# A nanobody against an ArsR family regulator

How can one protein hold a surface made of small side chains, exposed backbone, and nonpolar groups interspersed with charges? Covering nonpolar atoms is generally favorable, but polar groups that lose their water need new partners. This site on a bacterial DNA-binding transcriptional regulator of the ArsR family posed that problem across helices, strands and loops. All structures and binding outcomes here were computed, not measured.

Target sequence: MENKSASKALSALGQETRLRVFRLLVQAGRGGKLAGDIAQELALPGATLSFHLKELGTAGLINAEQRGRTICYRADFQAMNALLAYLTENCCAGDDGCAGDMRC

Starting nanobody sequence: QVQLVESGGGLVQAGGSLRLSCAASESISSFDEMGWFRQAPGPEREFVATISLRSGKLYYRNSVKGRFTISRDNAKNTVYLQMNNMKPEDTAVYYCAAYRDYDYFSPDDRLYWGQGTQVTVSS

The two are predicted to dock like this:
């Protein structure tokens, strides 16, 4: 995952409503949730939810599947895991040999 | 081919009022919900107010409650936003939005946007 893609994903998640939506979809698992169920559970107007789902989709964090008159949304767990791996890669690589060395 | 045309934007002093209009190219009763979003420089586009065209239920962003009123005129295919007691923080491009829960011709995009109208509140 590149820095630009991670920044885009983090920007999408940095909005309170989108974070609530994303966490709900993560908790729903691979089965996902219907748009109407998301709106009801989060007490969101349809237009507001549609806007935020589009932003999450454009950021690569969720997928949509048309099912007749409804849309089923799912968190993209591969994308989520790639983001977490990017944020933690090379963790503490500079943390050796210098106990007590305090620098900025 | 849904077209939404905003009008009524402009410059207003703090404490003043403006009324925005959004005329639709088709009957507004064909939508489930219509309303307004806005975008200031920097922050992303944000929700302002919507009206359910099925139930008449109104939704407002907390920061505009009591100051802004959304309404509709079905005969004119128009939705209005009356903005009173305006503050410099209300300065933004205001976008009309129309939402359809199901769209046979555009199943991937359920939200339609106007071109936006600038609203500037001077202190």
């Amino acid at each position: 995952m590149e820095n630009k893609s991670a920044s885009k994903a983090l920007s999408a998640l940095g909005q309170e409503t989108r974070l609530r939506v994303f966490r709900l979809l993560v908790q729903a698992g691979r089965g996902g949730k219907l748009a109407g169920d998301i709106a009801q559970e989060l007490a969101l107007p349809g237009a507001t939810l549609s806007f935020h789902l589009k932003e999450l989709g454009t950021a690569g964090l969720i997928n949509a599947e048309q099912r007749g008159r409804t849309i089923c949304y799912r968190a993209d767990f591969q994308a989520m895991n790639a983001l977490l791996a990017y944020l933690t890669e090379n963790c503490c690589a500079g943390d050796d040999g210098c106990a007590g060395d305090m620098r900025c | 081919q849904v077209q939404l045309v905003e009008s009524g934007g402009g410059l207003v002093q703090a404490g003043g009022s403006l009324r925005l209009s959004c005329a639709a190219s088709e009957s507004i009763s064909s939508f489930d919900e219509m309303g307004w979003f806005r975008q200031a420089p920097g922050p992303e586009r944000e929700f302002v107010a919507t009206i359910s065209l099925r139930s008449g239920k109104l939704y407002y962003r907390n920061s505009v409650k009591g100051r802004f009123t959304i309404s509709r005129d079905n005969a004119k295919n128009t939705v209005y936003l009356q903005m009173n007691n305006m503050k410099p923080e209300d300065t933004a491009v205001y976008y009309c939005a129309a939402y359809r829960d199901y769209d046979y011709f555009s199943p991937d995009d359920r939200l339609y946007w106007g071109q936006g109208t600038q609203v500037t509140v001077s202190s």

Residues are numbered sequentially along each chain, not by an antibody convention. Changes always refer to the binder, and each design was compared with the template, the best design up to that point.

At the start, the binder's framework residues Phe37, Arg45 and Trp113 surrounded target Phe51, and its Glu44 formed a salt bridge with target Arg18. CDR1 and CDR2 met the region around target Pro45, while CDR3 reached from the adjoining helix to the strands.

## CDR3 along the helix and strands

The first design, Tyr99Phe + Leu111Phe in CDR3, was predicted to be severely damaging. In the template, Tyr99 lay against target Gly46, Ala47 and Ser50, and Leu111 against target Ala47 and Phe51. The variant could not be placed reliably on the target. A larger group at 111 may have crowded the helix, but its effect could not be separated from the loss of the hydroxyl at 99.

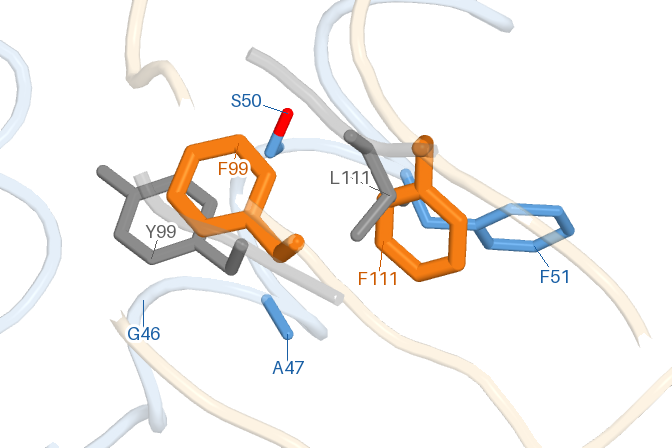
Tyr99Phe + Leu111Phe near target Gly46, Ala47, Ser50 and Phe51, with old side chains in gray, new ones in orange and target residues in blue. Throughout, dashed lines are the polar contacts of just the one model drawn; the text counts only contacts that most of the models share.

Pro107Tyr + Arg110Phe, also in CDR3, was far inferior by the score. Pro107 had grazed target Gln66 and Ile71, and Arg110 had rested on Ile71. With both replaced, no convincing complex emerged. Proline restricts the backbone and arginine can bend around its neighbors, so two bulky rings may have disturbed the loop's shape.

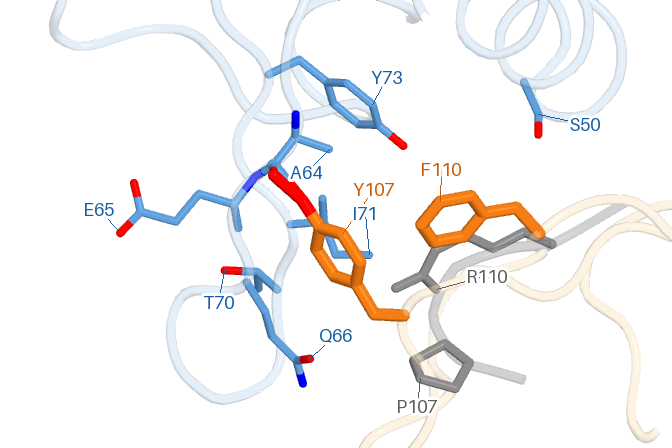
Pro107Tyr + Arg110Phe beside target Gln66, Ile71 and Tyr73.

## CDR2 and the Pro45 loop

Tyr59Trp in CDR2 was predicted to be advantageous. Like the tyrosine, the tryptophan lay against target Pro45, which binder Phe47 and Thr50 now contacted too. Binder Glu44 also no longer sat near the like charge of target Glu55. Proline rings pair well with aromatic faces, and the broader indole probably offered better cover. This design became the template.

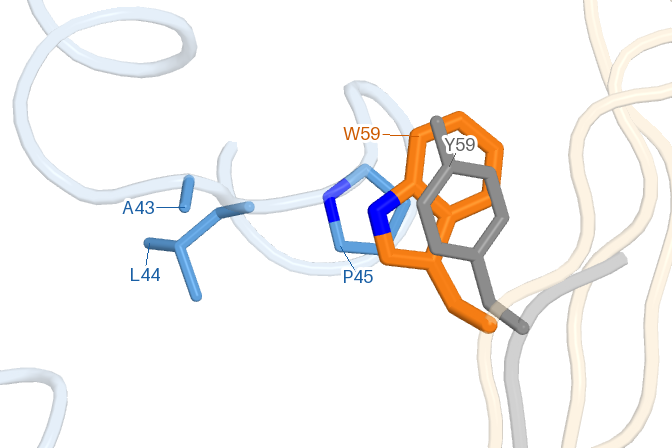
Tyr59Trp beside target Ala43, Leu44 and Pro45.

Trp59Arg + Asp109Ile was predicted to be very damaging. It removed both the indole on target Pro45 and a salt bridge from CDR3 Asp109 to target Lys54, and the binding mode became uncertain. Arginine put a charge beside a nonpolar ring, while isoleucine could not pair with lysine. Either could have been costly.

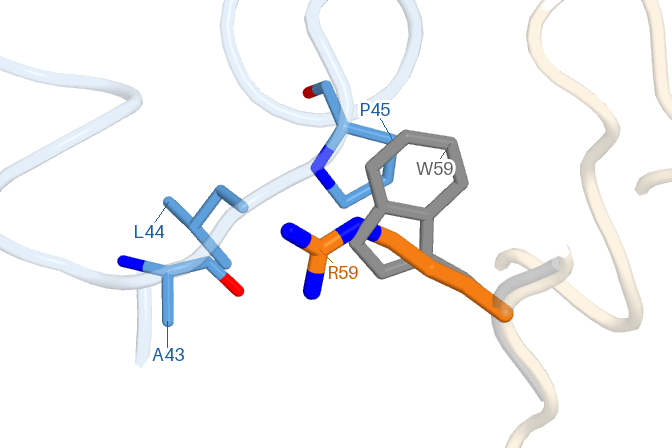
Trp59Arg, overlaid on the template's pose, near target Ala43, Leu44 and Pro45.

## The helix–strand junction and its surroundings

By the score, Asp103Tyr + Asp108Phe was superior. Neither CDR3 aspartate had made a lasting contact. Tyr103 now lay on target Gln66 and Ile71, while Phe108 settled between helix residues Leu53, Lys54 and Gly57 and strand residues Ile62, Asn63, Ala64 and Tyr73. Binder Pro107 gained contact with target Ala64, and both its backbone and binder Arg110 formed hydrogen bonds to target Tyr73. Covering this largely nonpolar surface plausibly helped, although the two changes shared the credit. Both were carried forward.

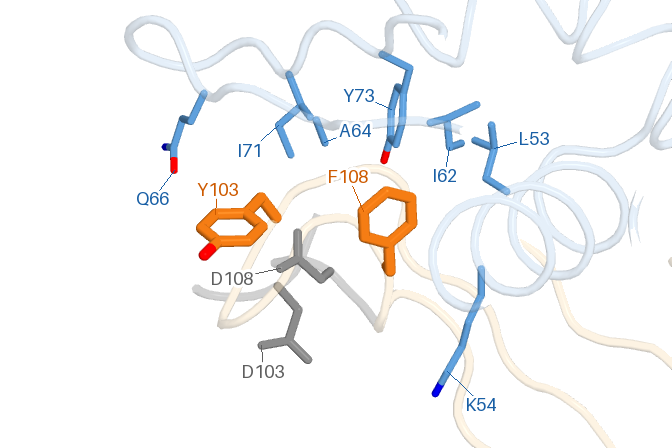
Asp103Tyr + Asp108Phe among target Leu53, Lys54, Ile62, Ala64, Gln66, Ile71 and Tyr73.

Tyr99His + Phe108Met proved much inferior by the score. The template's rings had covered the helix at target Gly46, Ala47 and Ser50 and the junction around Leu53; the variant had no dependable pose. Methionine is nonpolar but lacks a rigid, flat face, and histidine is smaller and more polar than tyrosine, so the fit may have suffered at either place.

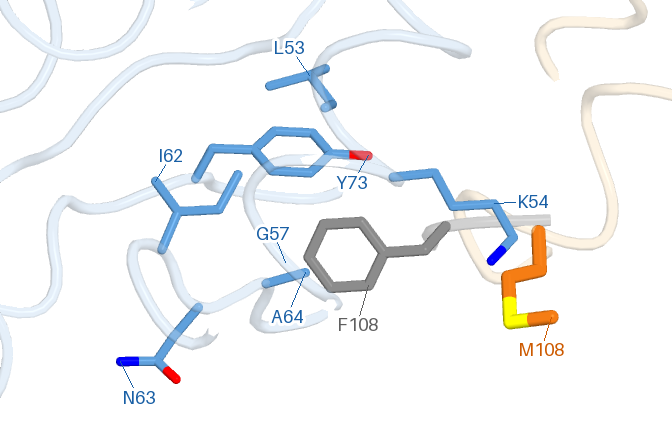
Phe108Met near target Leu53, Lys54, Ile62 and Tyr73.

The pair Thr50Gly + Phe108Tyr was predicted to be damaging. Glycine gave up the CDR2 threonine's contact with target Pro45. Tyr108 retained target Leu53, Lys54, Gly57 and Tyr73 but lost Ile62, Asn63 and Ala64, perhaps because its hydroxyl kept the ring from seating fully. A new hydrogen bond from binder Tyr103 to target Gln66 evidently did not compensate.

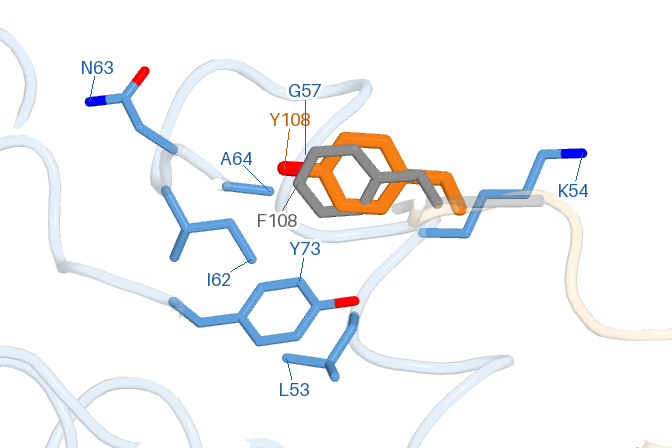
Phe108Tyr with target Leu53, Gly57, Ile62, Ala64 and Tyr73.

For Glu33Ala + Tyr103His, the predicted effect was severely damaging. Glu33 in CDR1 had touched target Pro45 and Gly46 and hydrogen-bonded to the backbone of Gly46 and Ala47, while Tyr103 had covered target Gln66 and Ile71. The model found no trustworthy arrangement for the variant. A carboxylate suits the free amide groups at the start of a helix, a role alanine cannot fill, though the smaller ring at 103 may also have mattered.

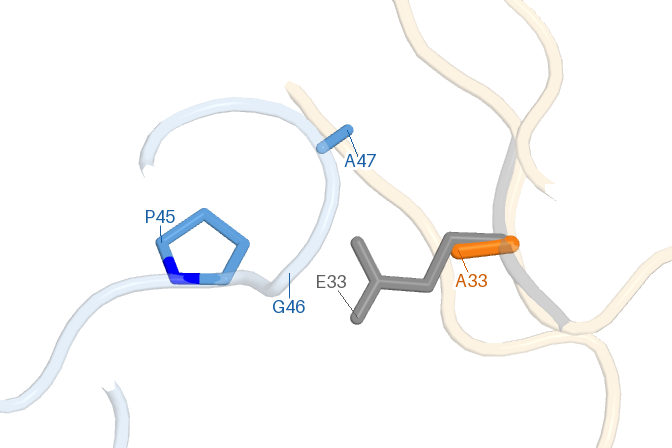
Glu33Ala, superimposed on the template's pose, by target Pro45, Gly46 and Ala47.

Thr50Lys + Phe108Asn ranked as far inferior by the score, and its position on the target was unresolved. It put a long, charged chain where threonine had met target Pro45, and a small amide where phenylalanine had spanned the junction. Both probably matched their nonpolar surroundings poorly.

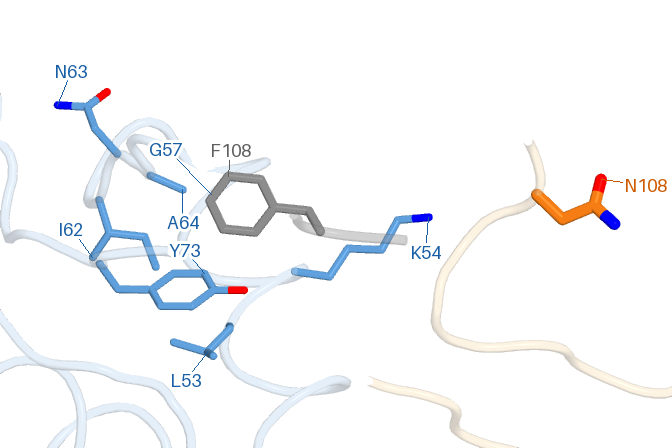
Phe108Asn, placed on the template's pose, among target Leu53, Ile62, Ala64 and Tyr73.

Thr50Val + Tyr102Glu was predicted to be advantageous. Valine, which has a methyl in place of threonine's hydroxyl, kept the contact with target Pro45. CDR3 position 102 had no steady partner in either the template or the variant. Binder Phe47 gained target Thr48 and binder Tyr103 gained target Arg69, while the Arg110 hydrogen bond to target Tyr73 disappeared. A less polar neighbor for the proline may have helped, or the glutamate may have acted indirectly. This became the new template.

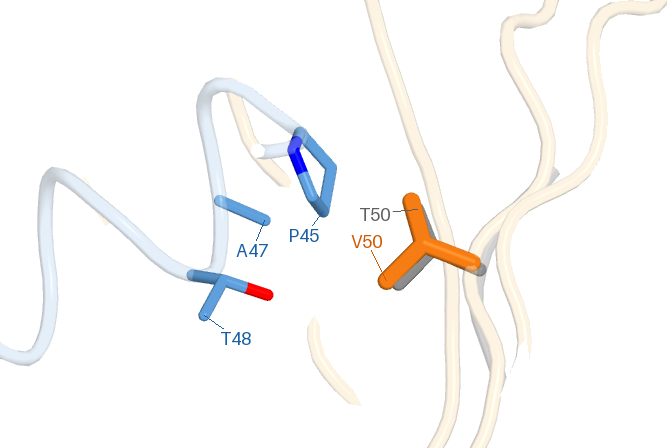
Thr50Val next to target Pro45, Ala47 and Thr48.

## CDR3 and the edges of the site

Tyr104Asp + Phe105Gly was predicted to be tolerated, leaving the ranking essentially unchanged. Position 104 made no stable contact before or after, and glycine lost only the phenylalanine's glancing touch on target Ile71. Binder Tyr103 picked up contact with target Gln66. The two deleted rings apparently contributed little, and the template was retained.

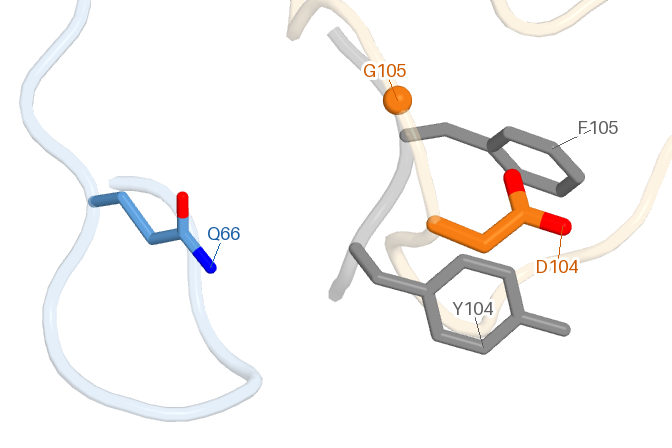
Tyr104Asp + Phe105Gly near target Gln66.

Tyr99Leu + Phe105Gly came out about level by the score and was not adopted. Leucine kept target Gly46 and Ala47 but not Ser50, and Gly105 only brushed target Gln66 and Ile71. Binder Phe37 reached target Ala47, and binder Glu102 met target Thr70 and hydrogen-bonded to the Ile71 backbone. These gains may have offset the lost contacts of binder Glu33 with target Pro45 and binder Pro107 with target Tyr73. Position 99 thus did not strictly require a ring or a hydroxyl.

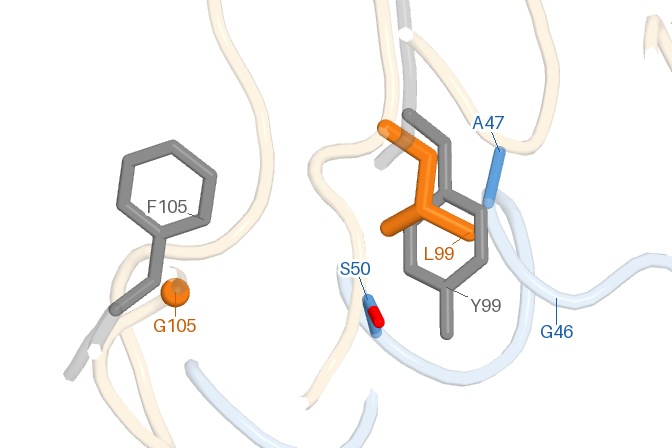
Tyr99Leu + Phe105Gly, with target Gly46, Ala47 and Ser50.

With Tyr99Asn + Tyr103Leu, the design was inferior by the score. Asparagine retained only target Ala47. Leu103 preserved the backbone hydrogen bond to target Gln66 and the contact with Arg69, and added Gly68. Binder Arg110 gained target Ile71, while binder Pro107 lost target Tyr73. Thinner coverage of the helix was a plausible cause, though not an isolated one.

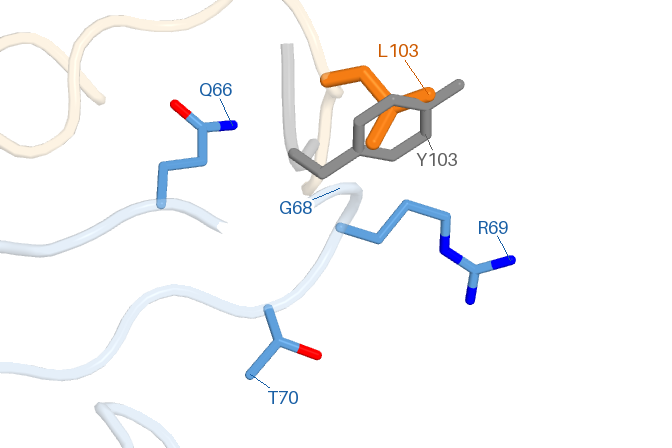
Tyr103Leu beside target Gln66, Gly68, Arg69 and Thr70.

Glu33Ile + Tyr103Trp was predicted to be strongly damaging, and no credible pose remained. Isoleucine could not accept glutamate's hydrogen bonds from the backbone of target Gly46 and Ala47. Tryptophan, meanwhile, may have been too bulky where tyrosine had met target Gln66 and Arg69.

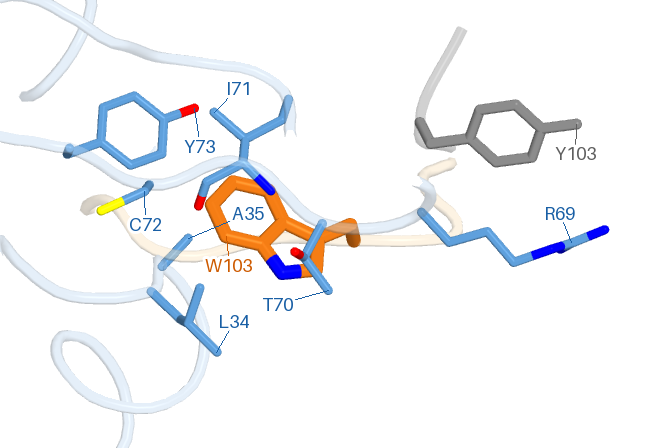
Tyr103Trp, laid over the template's pose, near target Arg69, Thr70, Ile71 and Tyr73.

Tyr104Leu + Arg110Ile was inferior by the score. Position 104 stayed clear of the target, and isoleucine, like arginine, only skimmed target Ser50, Ile71 and Tyr73. Binder Tyr103 traded target Arg69 for packing and a hydrogen bond with Gln66, and binder Pro107 lost target Tyr73. These small shifts did not clearly explain the decline.

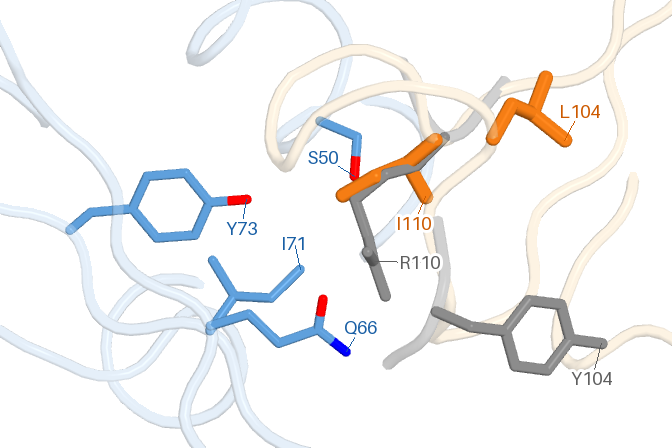
Tyr104Leu + Arg110Ile near target Ser50, Gln66, Ile71 and Tyr73.

Tyr99Leu + Phe108Asp was predicted to be heavily damaging. Leucine again kept target Gly46 and Ala47 and lost Ser50. Asp108 formed a salt bridge with target Lys54 but abandoned the rest of the junction. Binder Asp109 lost its own bridge to that lysine, and the Pro107 backbone lost its hydrogen bond to target Tyr73. Since Leu99 had appeared in a tolerated design, the change at 108 was the likelier cause: it seemingly sacrificed broad packing merely to swap the lysine's partner.

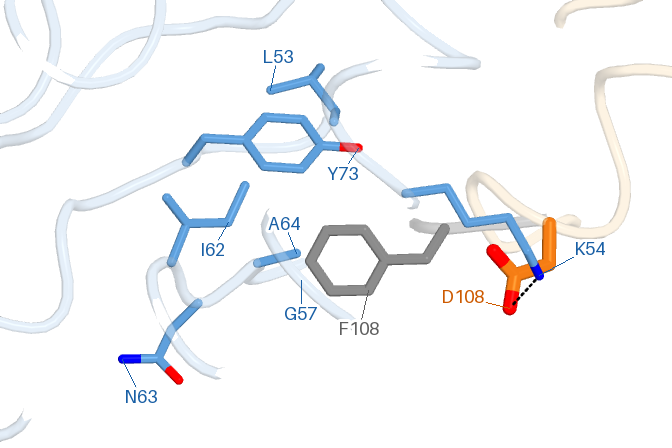
Phe108Asp among target Leu53, Lys54, Ile62 and Tyr73.

## The whole interface

The best design combined Thr50Val + Tyr59Trp + Tyr102Glu + Asp103Tyr + Asp108Phe. It was far superior to the start by the score, and its interface was predicted with confidence.

Final sequence: QVQLVESGGGLVQAGGSLRLSCAASESISSFDEMGWFRQAPGPEREFVAVISLRSGKLWYRNSVKGRFTISRDNAKNTVYLQMNNMKPEDTAVYYCAAYRDEYYFSPFDRLYWGQGTQVTVSS

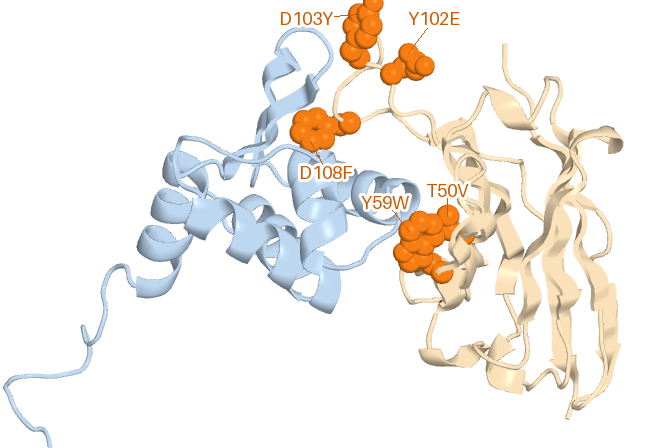
The final complex, with the target in pale blue, the binder in pale orange and side chains differing from the start as orange spheres.

The predictions favored nonpolar cover in two places: binder Trp59 and Val50 around target Pro45, and binder Phe108 between the helix and strands. Every design that replaced Phe108 fared worse, even with tyrosine or methionine, although each carried a second change. Binder Tyr103 suited the strand and loop edge, position 99 accommodated tyrosine or leucine, and Phe37, Arg45, Leu111 and Trp113 enclosed target Phe51.

The favored models also kept specific polar partners: binder Glu33 at the start of the helix, Glu44 with target Arg18, Asp109 with target Lys54, and the backbones of Tyr103 and Pro107 with target Gln66 and Tyr73. Binder positions 104 and 105 looked permissive. The predictions argued against removing Glu33, putting polar or charged side chains at 50, 59 or 108, and adding bulky rings at 107, 110 or 111, with the caution that these lessons came from paired changes.